Engineer: What is the target, and where does the binder sit on it?

Analyst: It is a RelE/ParE family toxin from a type II toxin-antitoxin system of Verrucomicrobiae. The binder, a nanobody, is modelled on a mostly helical face bordered by a strand. Structures and binding effects here are computed predictions, with no experimental measurement behind them.

Engineer: The target sequence is: MTVEFLDEARWELEEAALWYESREPGLGQRFAREVARVVERIAAHPLLWRERPGGWRRVNCPVFPYQVAYFIRDETIYIAAVAHSHRRPGYWAPRMRP

The starting nanobody, our first baseline, is: QVQLQESGGGLVMTGGSLRLSCAVSGRTFILEKVAWFRQAPGKEREFVSGMVLGDGSTYSADSVKDRFTISRDKTKNTVYLQMNSLKPEDTAVYYCAASLSPDIDKLSKLSSYFYWGQGTQVTVSS

The two are predicted to dock like this:
Amino acid sequence: MTVEFLDEARWELEEAALWYESREPGLGQRFAREVARVVERIAAHPLLWRERPGGWRRVNCPVFPYQVAYFIRDETIYIAAVAHSHRRPGYWAPRMRP
Amino acid sequence: QVQLQESGGGLVMTGGSLRLSCAVSGRTFILEKVAWFRQAPGKEREFVSGMVLGDGSTYSADSVKDRFTISRDKTKNTVYLQMNSLKPEDTAVYYCAASLSPDIDKLSKLSSYFYWGQGTQVTVSS
Repeated sequence: MTVEFLDEARWELEEAALWYESREPGLGQRFAREVARVVERIAAHPLLWRERPGGWRRVNCPVFPYQVAYFIRDETIYIAAVAHSHRRPGYWAPRMRP
Repeated sequence: QVQLQESGGGLVMTGGSLRLSCAVSGRTFILEKVAWFRQAPGKEREFVSGMVLGDGSTYSADSVKDRFTISRDKTKNTVYLQMNSLKPEDTAVYYCAASLSPDIDKLSKLSSYFYWGQGTQVTVSS
């Protein structure tokens, strides 16, 4: 099963990484590595996390206050958001429309 | 955003050489690995050669390890694939890809790469 980032999720990842890097050298890189490991877990076990109303799933990052939201369509895993934990859950739902 | 752009593909005779380039631009500090993959018509995309950017470690698929060499020019943010002794079996679209994880055990895994170029065609004729 392949993995694809939606453009909005890619932008969120890069903006967050830039913000963390501005706070401390190397911190943005650590953030990006943590997201990558979460996405690798999703790719290995795409059905492990509960599907929510709206058809998406989410995985908490273990250290950073972020969540990775995804959905599965046509045997492809789509990363819908790299979202700060304080943002409204499900705000990425409009991104899931074909 | 991080962007990858391949160049250097083309038509070459069996036994010839080509050098592919992958220009990496944007916020590149998050990138940990760069790899070349290839896809022939009707086949799955397969790993060719990859590099861990932090320490320069490289690995190549057994089918190409004696003929292809991956390298990097840090000053140009460019990764190269030198392809020697080309065979018709090497005909494919070649893709540059980048990963956010330094894990060398996953260097050849497609799911480890989140950034992809558009590909460059390599055709090796008899």

How do they meet?

Analyst: Numbering is sequential along each chain, with no antibody scheme. In the binder's CDR1 loop, Phe29 lies against target Ala17, Leu18, Glu21 and Gly28, while Glu32 pairs with target Arg33. In CDR3, Leu100 and Phe114 cover nonpolar target residues, and Tyr115 meets target Arg10 and Glu14. Each candidate edits the baseline, the best binder so far.

Engineer: What happens with Ser112 to Asp and Phe114 to Thr in CDR3?

Analyst: The pair is predicted to be strongly deleterious. In the baseline, Ser112 hydrogen-bonds to target Glu40, and Phe114 covers target Phe5, Ala36 and Val39. The candidate has no reliable placement, so repulsion between acids and lost nonpolar packing are only possible causes.

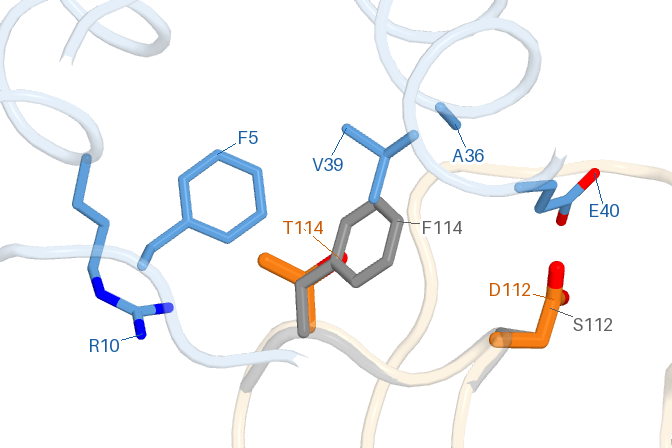
Phe114 to Thr and Ser112 to Asp are overlaid on the baseline pose, with old side chains gray, new ones orange, and target Phe5, Arg10, Ala36, Val39 and Glu40 blue. In every panel, a dashed line is a polar contact in that particular model; the text follows the consensus of the predictions, so the two can differ.

Engineer: And Ile30 to Ala in CDR1, with Pro102 to Gln and Phe114 to Leu in CDR3?

Analyst: That is computed to be very unfavorable. Ile30 ordinarily rests on target Ala32, and Pro102 on target Arg33. Trimming nonpolar side chains while removing a rigid proline may loosen the fit, but no dependable complex emerges to show it.

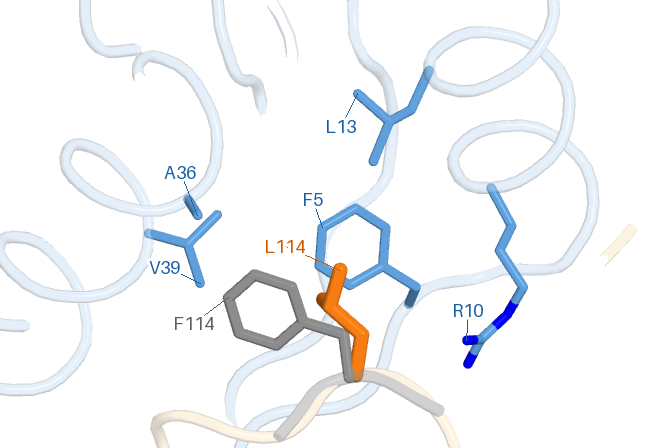
Phe114 to Leu is shown with target Phe5, Leu13, Ala36 and Val39.

Engineer: What about Leu100 to Thr alone?

Analyst: It is predicted to be deleterious. Leucine spans target Leu13 and Ala32, whereas the shorter threonine reaches only Ala32. That loss seems to outweigh new backbone hydrogen bonds from binder Gln1 and Phe29 to target Glu14 and Gln29, respectively.

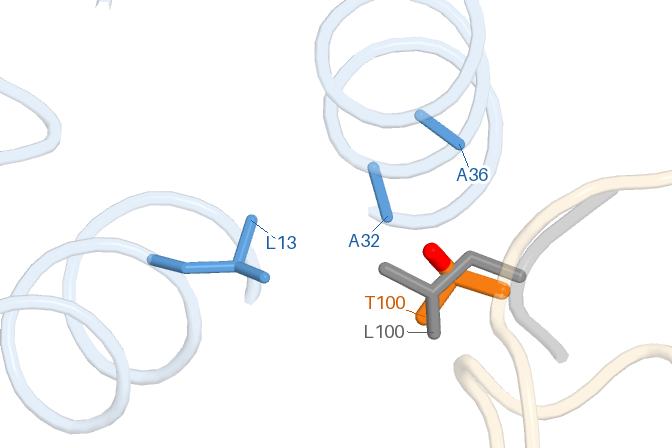
Leu100 to Thr appears beside target Leu13, Ala32 and Ala36.

Engineer: And Phe114 to Leu by itself?

Analyst: This edit is computed to be unfavorable. Leucine keeps the backbone hydrogen bond to target Arg10 and the contact with target Phe5, but misses target Ala36 and Val39. The patch apparently needs a ring's breadth as well as nonpolar character.

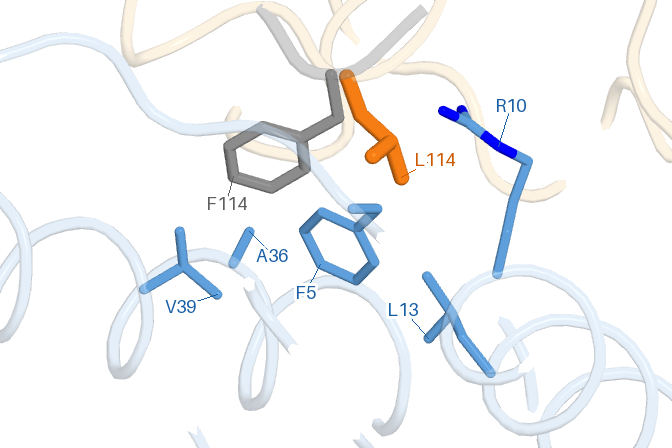
Phe114 to Leu is drawn among target Phe5, Arg10, Ala36 and Val39.

Engineer: How does Glu32 to Gln in CDR1 fare?

Analyst: It is predicted to be strongly deleterious. Glutamate hydrogen-bonds to target Gln29 and forms a salt bridge with target Arg33. Glutamine has nearly the same shape but no charge, and the candidate cannot be placed with confidence, suggesting that the charge pair anchors this loop.

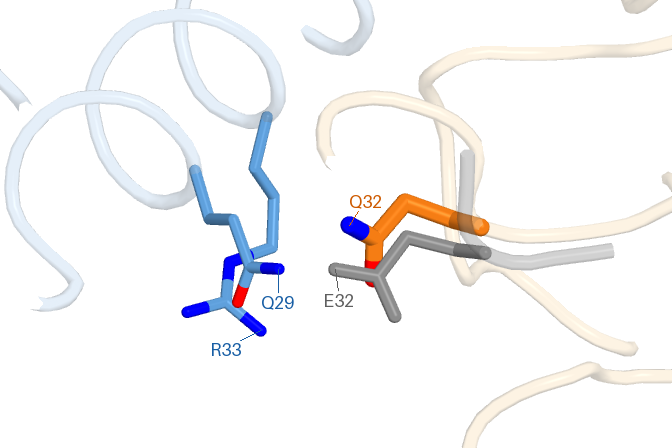
Glu32 to Gln is shown with target Gln29 and Arg33.

Engineer: Suppose we combine Ile30 to Val, Ser101 to Arg and Pro102 to Tyr?

Analyst: Together they are computed to be very unfavorable. Ser101, in CDR3, only grazes target Ala36 and Glu40. Bulky replacements there and at neighboring Pro102 might crowd the helix, though the new arrangement is too uncertain to blame any one edit.

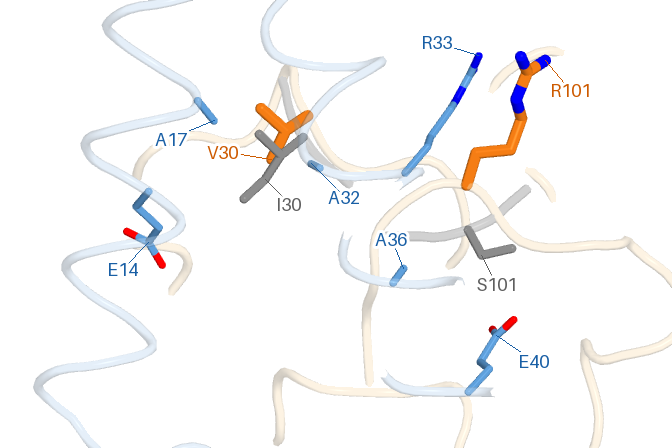
Ser101 to Arg and Ile30 to Val are overlaid on the baseline pose near target Ala32, Ala36 and Glu40.

Engineer: What about Ile30 to Asn and Glu32 to Trp, with Lys106 to Tyr in CDR3?

Analyst: This candidate is predicted to be severely deleterious, and its position is unresolved. It removes the acid facing target Arg33, puts a polar group where Ile30 meets target Ala32, and replaces the lysine lying against target Glu40. Any of these could contribute.

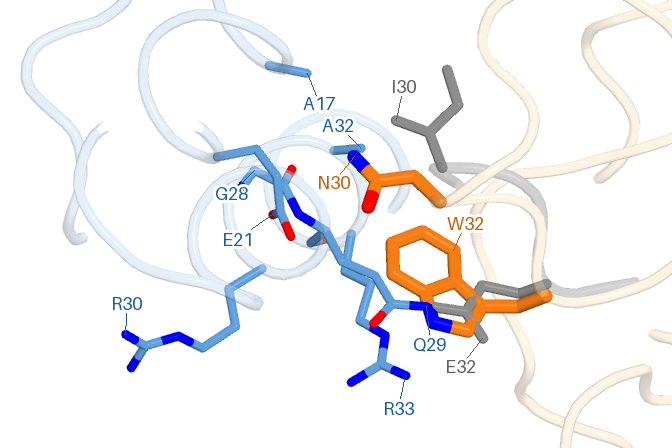
Glu32 to Trp and Ile30 to Asn are overlaid on the baseline pose near target Gln29, Ala32 and Arg33.

Engineer: And Arg27 to Asn in CDR1?

Analyst: That is predicted to be beneficial, and it becomes the baseline. Asparagine retains arginine's contact with target Leu18 and adds a hydrogen bond to target Glu14, which binder Ile30 now touches too. A short amide seems well placed to donate to that acid.

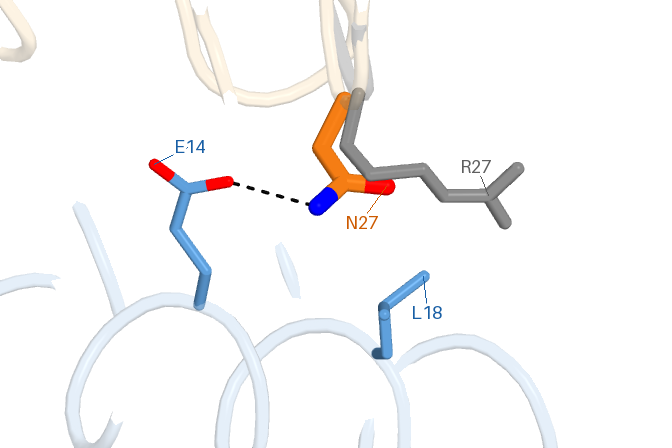
Arg27 to Asn appears beside target Glu14 and Leu18.

Engineer: What does Leu31 to Tyr do in the same loop?

Analyst: It is computed to be very unfavorable. Leucine only brushes target Gln29, and tyrosine makes no lasting target contact, although the backbone of binder Phe29 gains a hydrogen bond to that glutamine. The contacts do not explain so large a penalty.

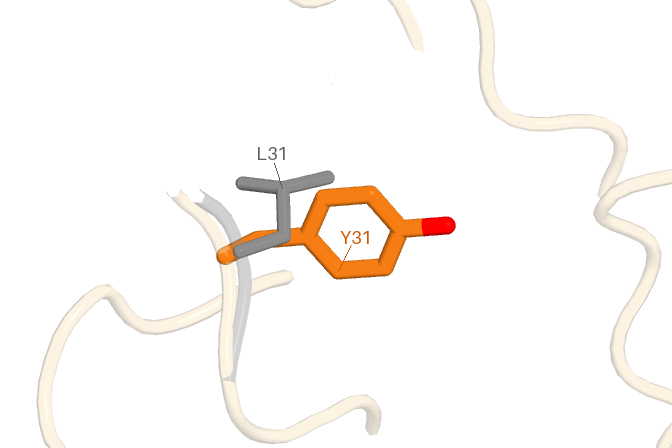
Leu31 to Tyr is shown with no target residue near enough to draw.

Engineer: How about Lys106 to His with Tyr115 to Arg?

Analyst: The pair is predicted to be roughly neutral, so the baseline stands. His106 still meets target Glu40. Arg115 gives up target Glu14 and brings positive charge close to target Arg10. Other changes may compensate: binder Ser111 reaches target Val3, and binder Phe114 trades target Ala36 and Val39 for packing against Arg10 and Glu14.

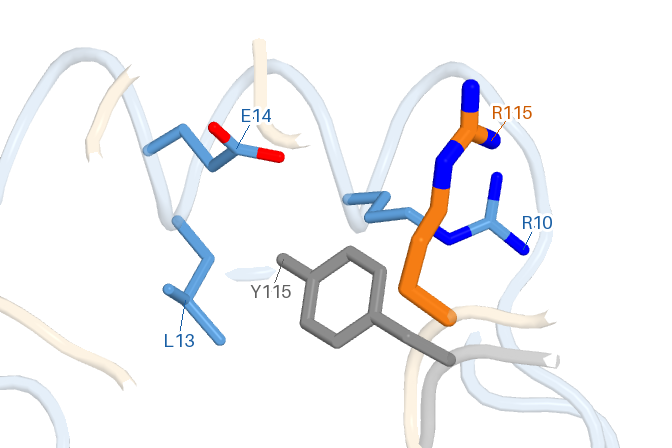
Tyr115 to Arg is drawn with target Arg10, Leu13 and Glu14.

Engineer: And Asn27 to Met with Tyr115 to Leu?

Analyst: These are computed to be strongly unfavorable. Met27 lies against target Glu14 and Leu18, and Leu115 against target Arg10, but neither side chain can keep its predecessor's hydrogen bond to Glu14. That plausibly hurts, as may binder Phe29 losing target Leu18.

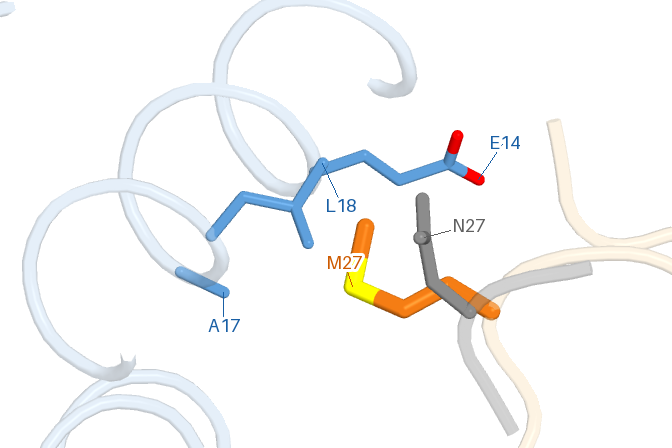
Asn27 to Met appears with target Glu14, Ala17 and Leu18.

Engineer: What comes of Ser101 to Arg and Tyr115 to Phe?

Analyst: The combination is predicted to be strongly deleterious. Ser101 hydrogen-bonds to target Glu40 in this baseline, and arginine makes a salt bridge instead. However, Phe115 loses target Glu14, and binder Phe114 loses its backbone hydrogen bond to target Arg10. Accommodating arginine may displace CDR3.

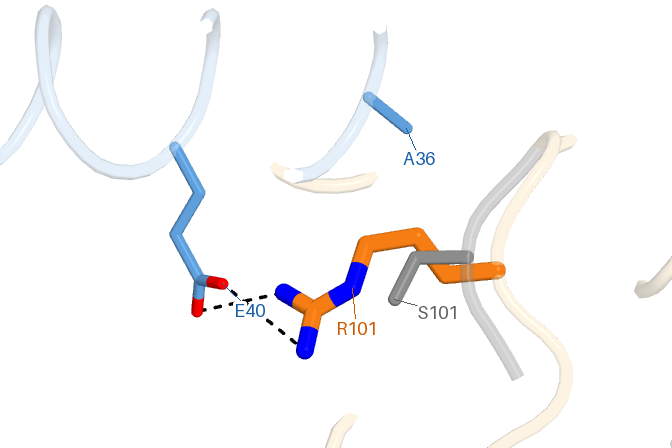
Ser101 to Arg is shown beside target Ala36 and Glu40.

Engineer: And Leu100 to Thr with Tyr115 to Phe?

Analyst: This pairing is computed to be favorable, and both edits join Asn27 in the baseline. Thr100 gives up target Leu13 but now hydrogen-bonds to the backbone of target Ala32. Phe115 lacks tyrosine's hydrogen bond yet stays against target Arg10 and Glu14, and binder Ser111 gains target Val3. The earlier, lone threonine edit lacks that backbone bond, so its value seems to depend on its surroundings.

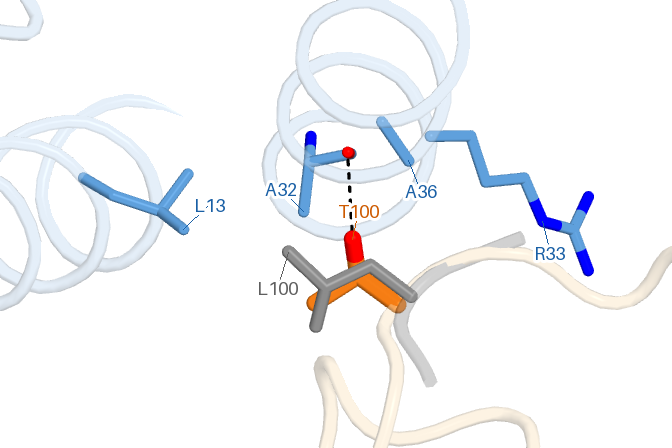
Leu100 to Thr is drawn with target Leu13, Ala32, Arg33 and Ala36.

Engineer: What about Thr100 to Asp, Pro102 to Val and Phe114 to Leu?

Analyst: They are predicted to be severely deleterious, leaving no trustworthy binding geometry. Charged aspartate cannot donate a hydrogen bond to the backbone of target Ala32 as threonine can, and Leu114 is already unfavorable alone. Both may contribute.

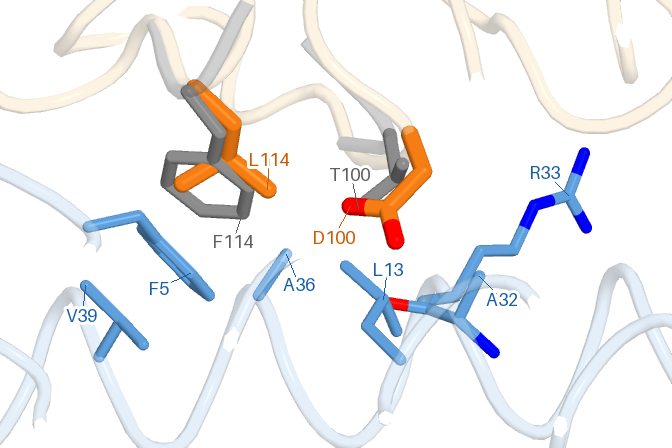
Phe114 to Leu and Thr100 to Asp are overlaid on the baseline pose near target Phe5, Ala32 and Val39.

Engineer: How do Phe29 to Leu, Leu110 to Tyr and Phe114 to Asp fare?

Analyst: The set is computed to be very unfavorable, with no settled placement. Leu110, in CDR3, merely skims target Thr2. Likelier causes are the loss of Phe29's ring from around target Ala17 and Leu18, and a charge at binder position 114 facing a nonpolar patch.

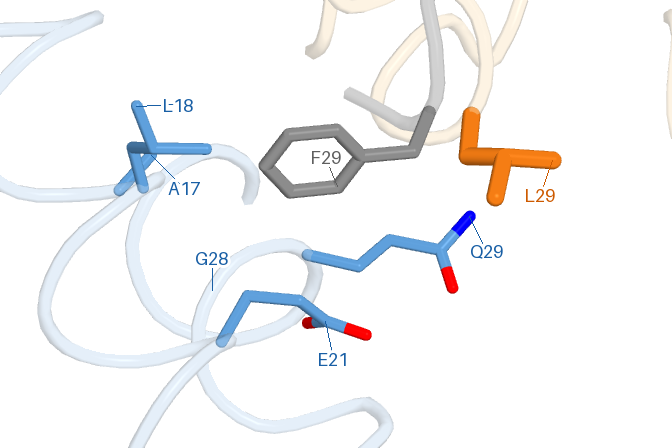
Phe29 to Leu is overlaid on the baseline pose near target Ala17, Leu18, Glu21 and Gly28.

Engineer: And Phe29 to Asn, Thr100 to Ser and Phe115 to Leu?

Analyst: That candidate is predicted to be strongly deleterious. Each edit shrinks a side chain touching the target, at its Leu18, Ala32 and Arg10 respectively. Reduced packing is a reasonable guess, but the new contacts cannot be read reliably.

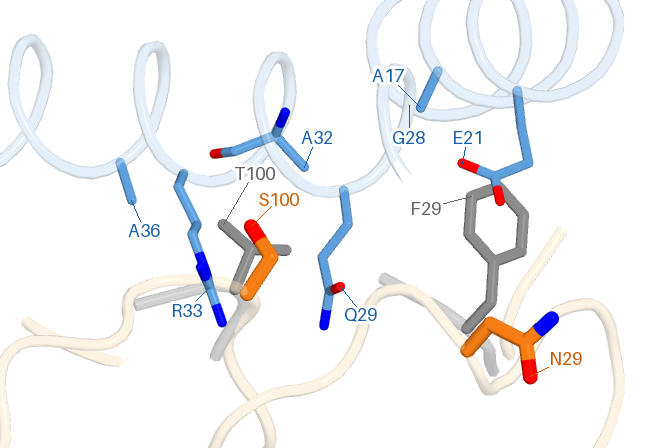
Phe29 to Asn and Thr100 to Ser are overlaid on the baseline pose near target Ala17, Gly28 and Ala32.

Engineer: What about Lys106 to Ser, Ser111 to His and Phe115 to Trp, all in CDR3?

Analyst: Together they are predicted to be beneficial, and all enter the baseline. His111 keeps target Val3, extends to target Glu40 and Ala43, and hydrogen-bonds to that glutamate. Trp115 adds target Leu13 and restores a hydrogen bond to target Glu14, as its broad ring carries a donor. Ser106, like the lysine, hardly meets target Glu40. Binder Ser101 loses its bond to that acid, but binder Asp103 no longer holds a like charge near it. The credit cannot be divided among the edits.

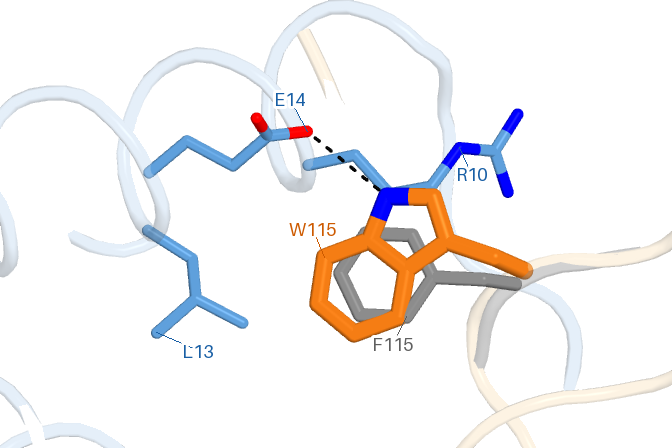
Phe115 to Trp appears with target Arg10, Leu13 and Glu14.

Engineer: And Asn27 to Arg, Ser101 to Glu and Pro102 to Glu?

Analyst: This is computed to be very unfavorable, despite new salt bridges from Arg27 to target Glu14 and Glu15, and from Glu102 to target Arg33. Glu101 makes only glancing contact. Binder Glu32 loses its hydrogen bond to target Gln29, and binder Phe114 loses target Leu13. Stripping water from the added charges, or losing proline's rigidity, may cost more than the bridges return.

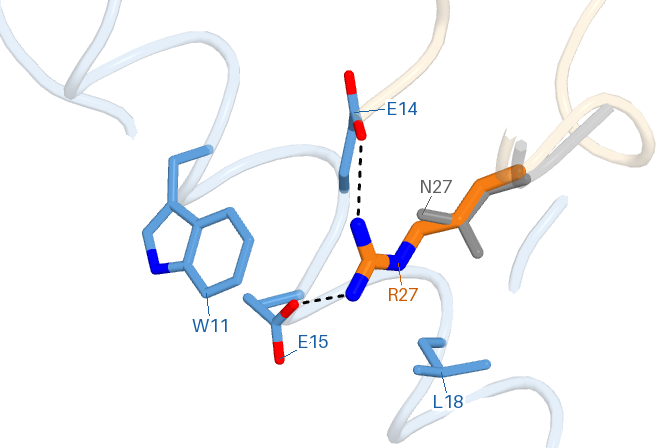
Asn27 to Arg is shown with target Trp11, Glu14, Glu15 and Leu18.

Engineer: What happens with Phe29 to Met, Thr100 to Asp and Ser101 to Thr?

Analyst: These edits are predicted to be strongly deleterious, and no credible complex results. Ser101 has little contact to lose, so suspicion falls on the flexible chain replacing the ring beside target Gly28 and on the acid facing target Ala32. Neither is isolated.

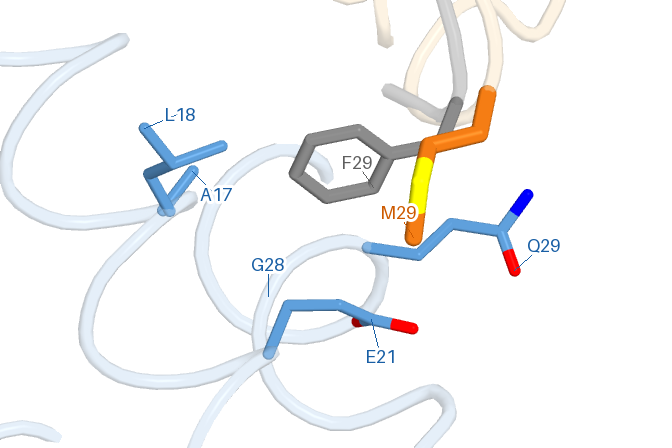
Phe29 to Met is overlaid on the baseline pose near target Ala17, Leu18, Glu21 and Gly28.

Engineer: Which design is best overall?

Analyst: It carries Arg27 to Asn, Leu100 to Thr, Lys106 to Ser, Ser111 to His and Tyr115 to Trp, and is computed to be far more favorable than the start, with a confidently predicted interface.

Its sequence is: QVQLQESGGGLVMTGGSLRLSCAVSGNTFILEKVAWFRQAPGKEREFVSGMVLGDGSTYSADSVKDRFTISRDKTKNTVYLQMNSLKPEDTAVYYCAASTSPDIDSLSKLHSYFWWGQGTQVTVSS

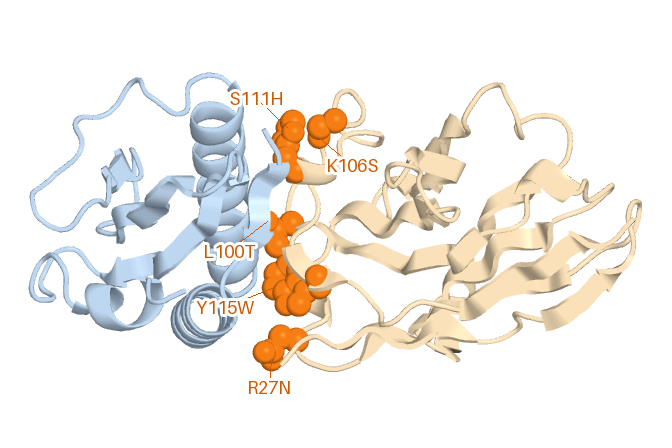
The whole final complex shows the target in pale blue and the binder in pale orange, with side chains that differ from the start as orange spheres.

Engineer: So what does this target want from a binder?

Analyst: The predictions favor an acid at binder position 32, facing target Arg33, and phenylalanine at 114, covering target Phe5, Leu13, Ala36 and Val39. Single edits support both, along with a short amide at binder position 27 to bond with target Glu14.

From combined edits, and so less certainly, they favor binder Thr100 against the backbone of target Ala32, and rings that both pack and hydrogen-bond: His111 at target Glu40 and Trp115 at target Glu14. They also favor keeping binder Phe29, Ile30 and Pro102, though these are never changed alone.

On the binder, the predictions argue against shrinking Phe114, neutralizing Glu32, or placing tyrosine at 31. Every candidate with a charged side chain at 100 or 101 also fares poorly, and extra salt bridges do not appear to repay disturbed packing and hydrogen bonds elsewhere.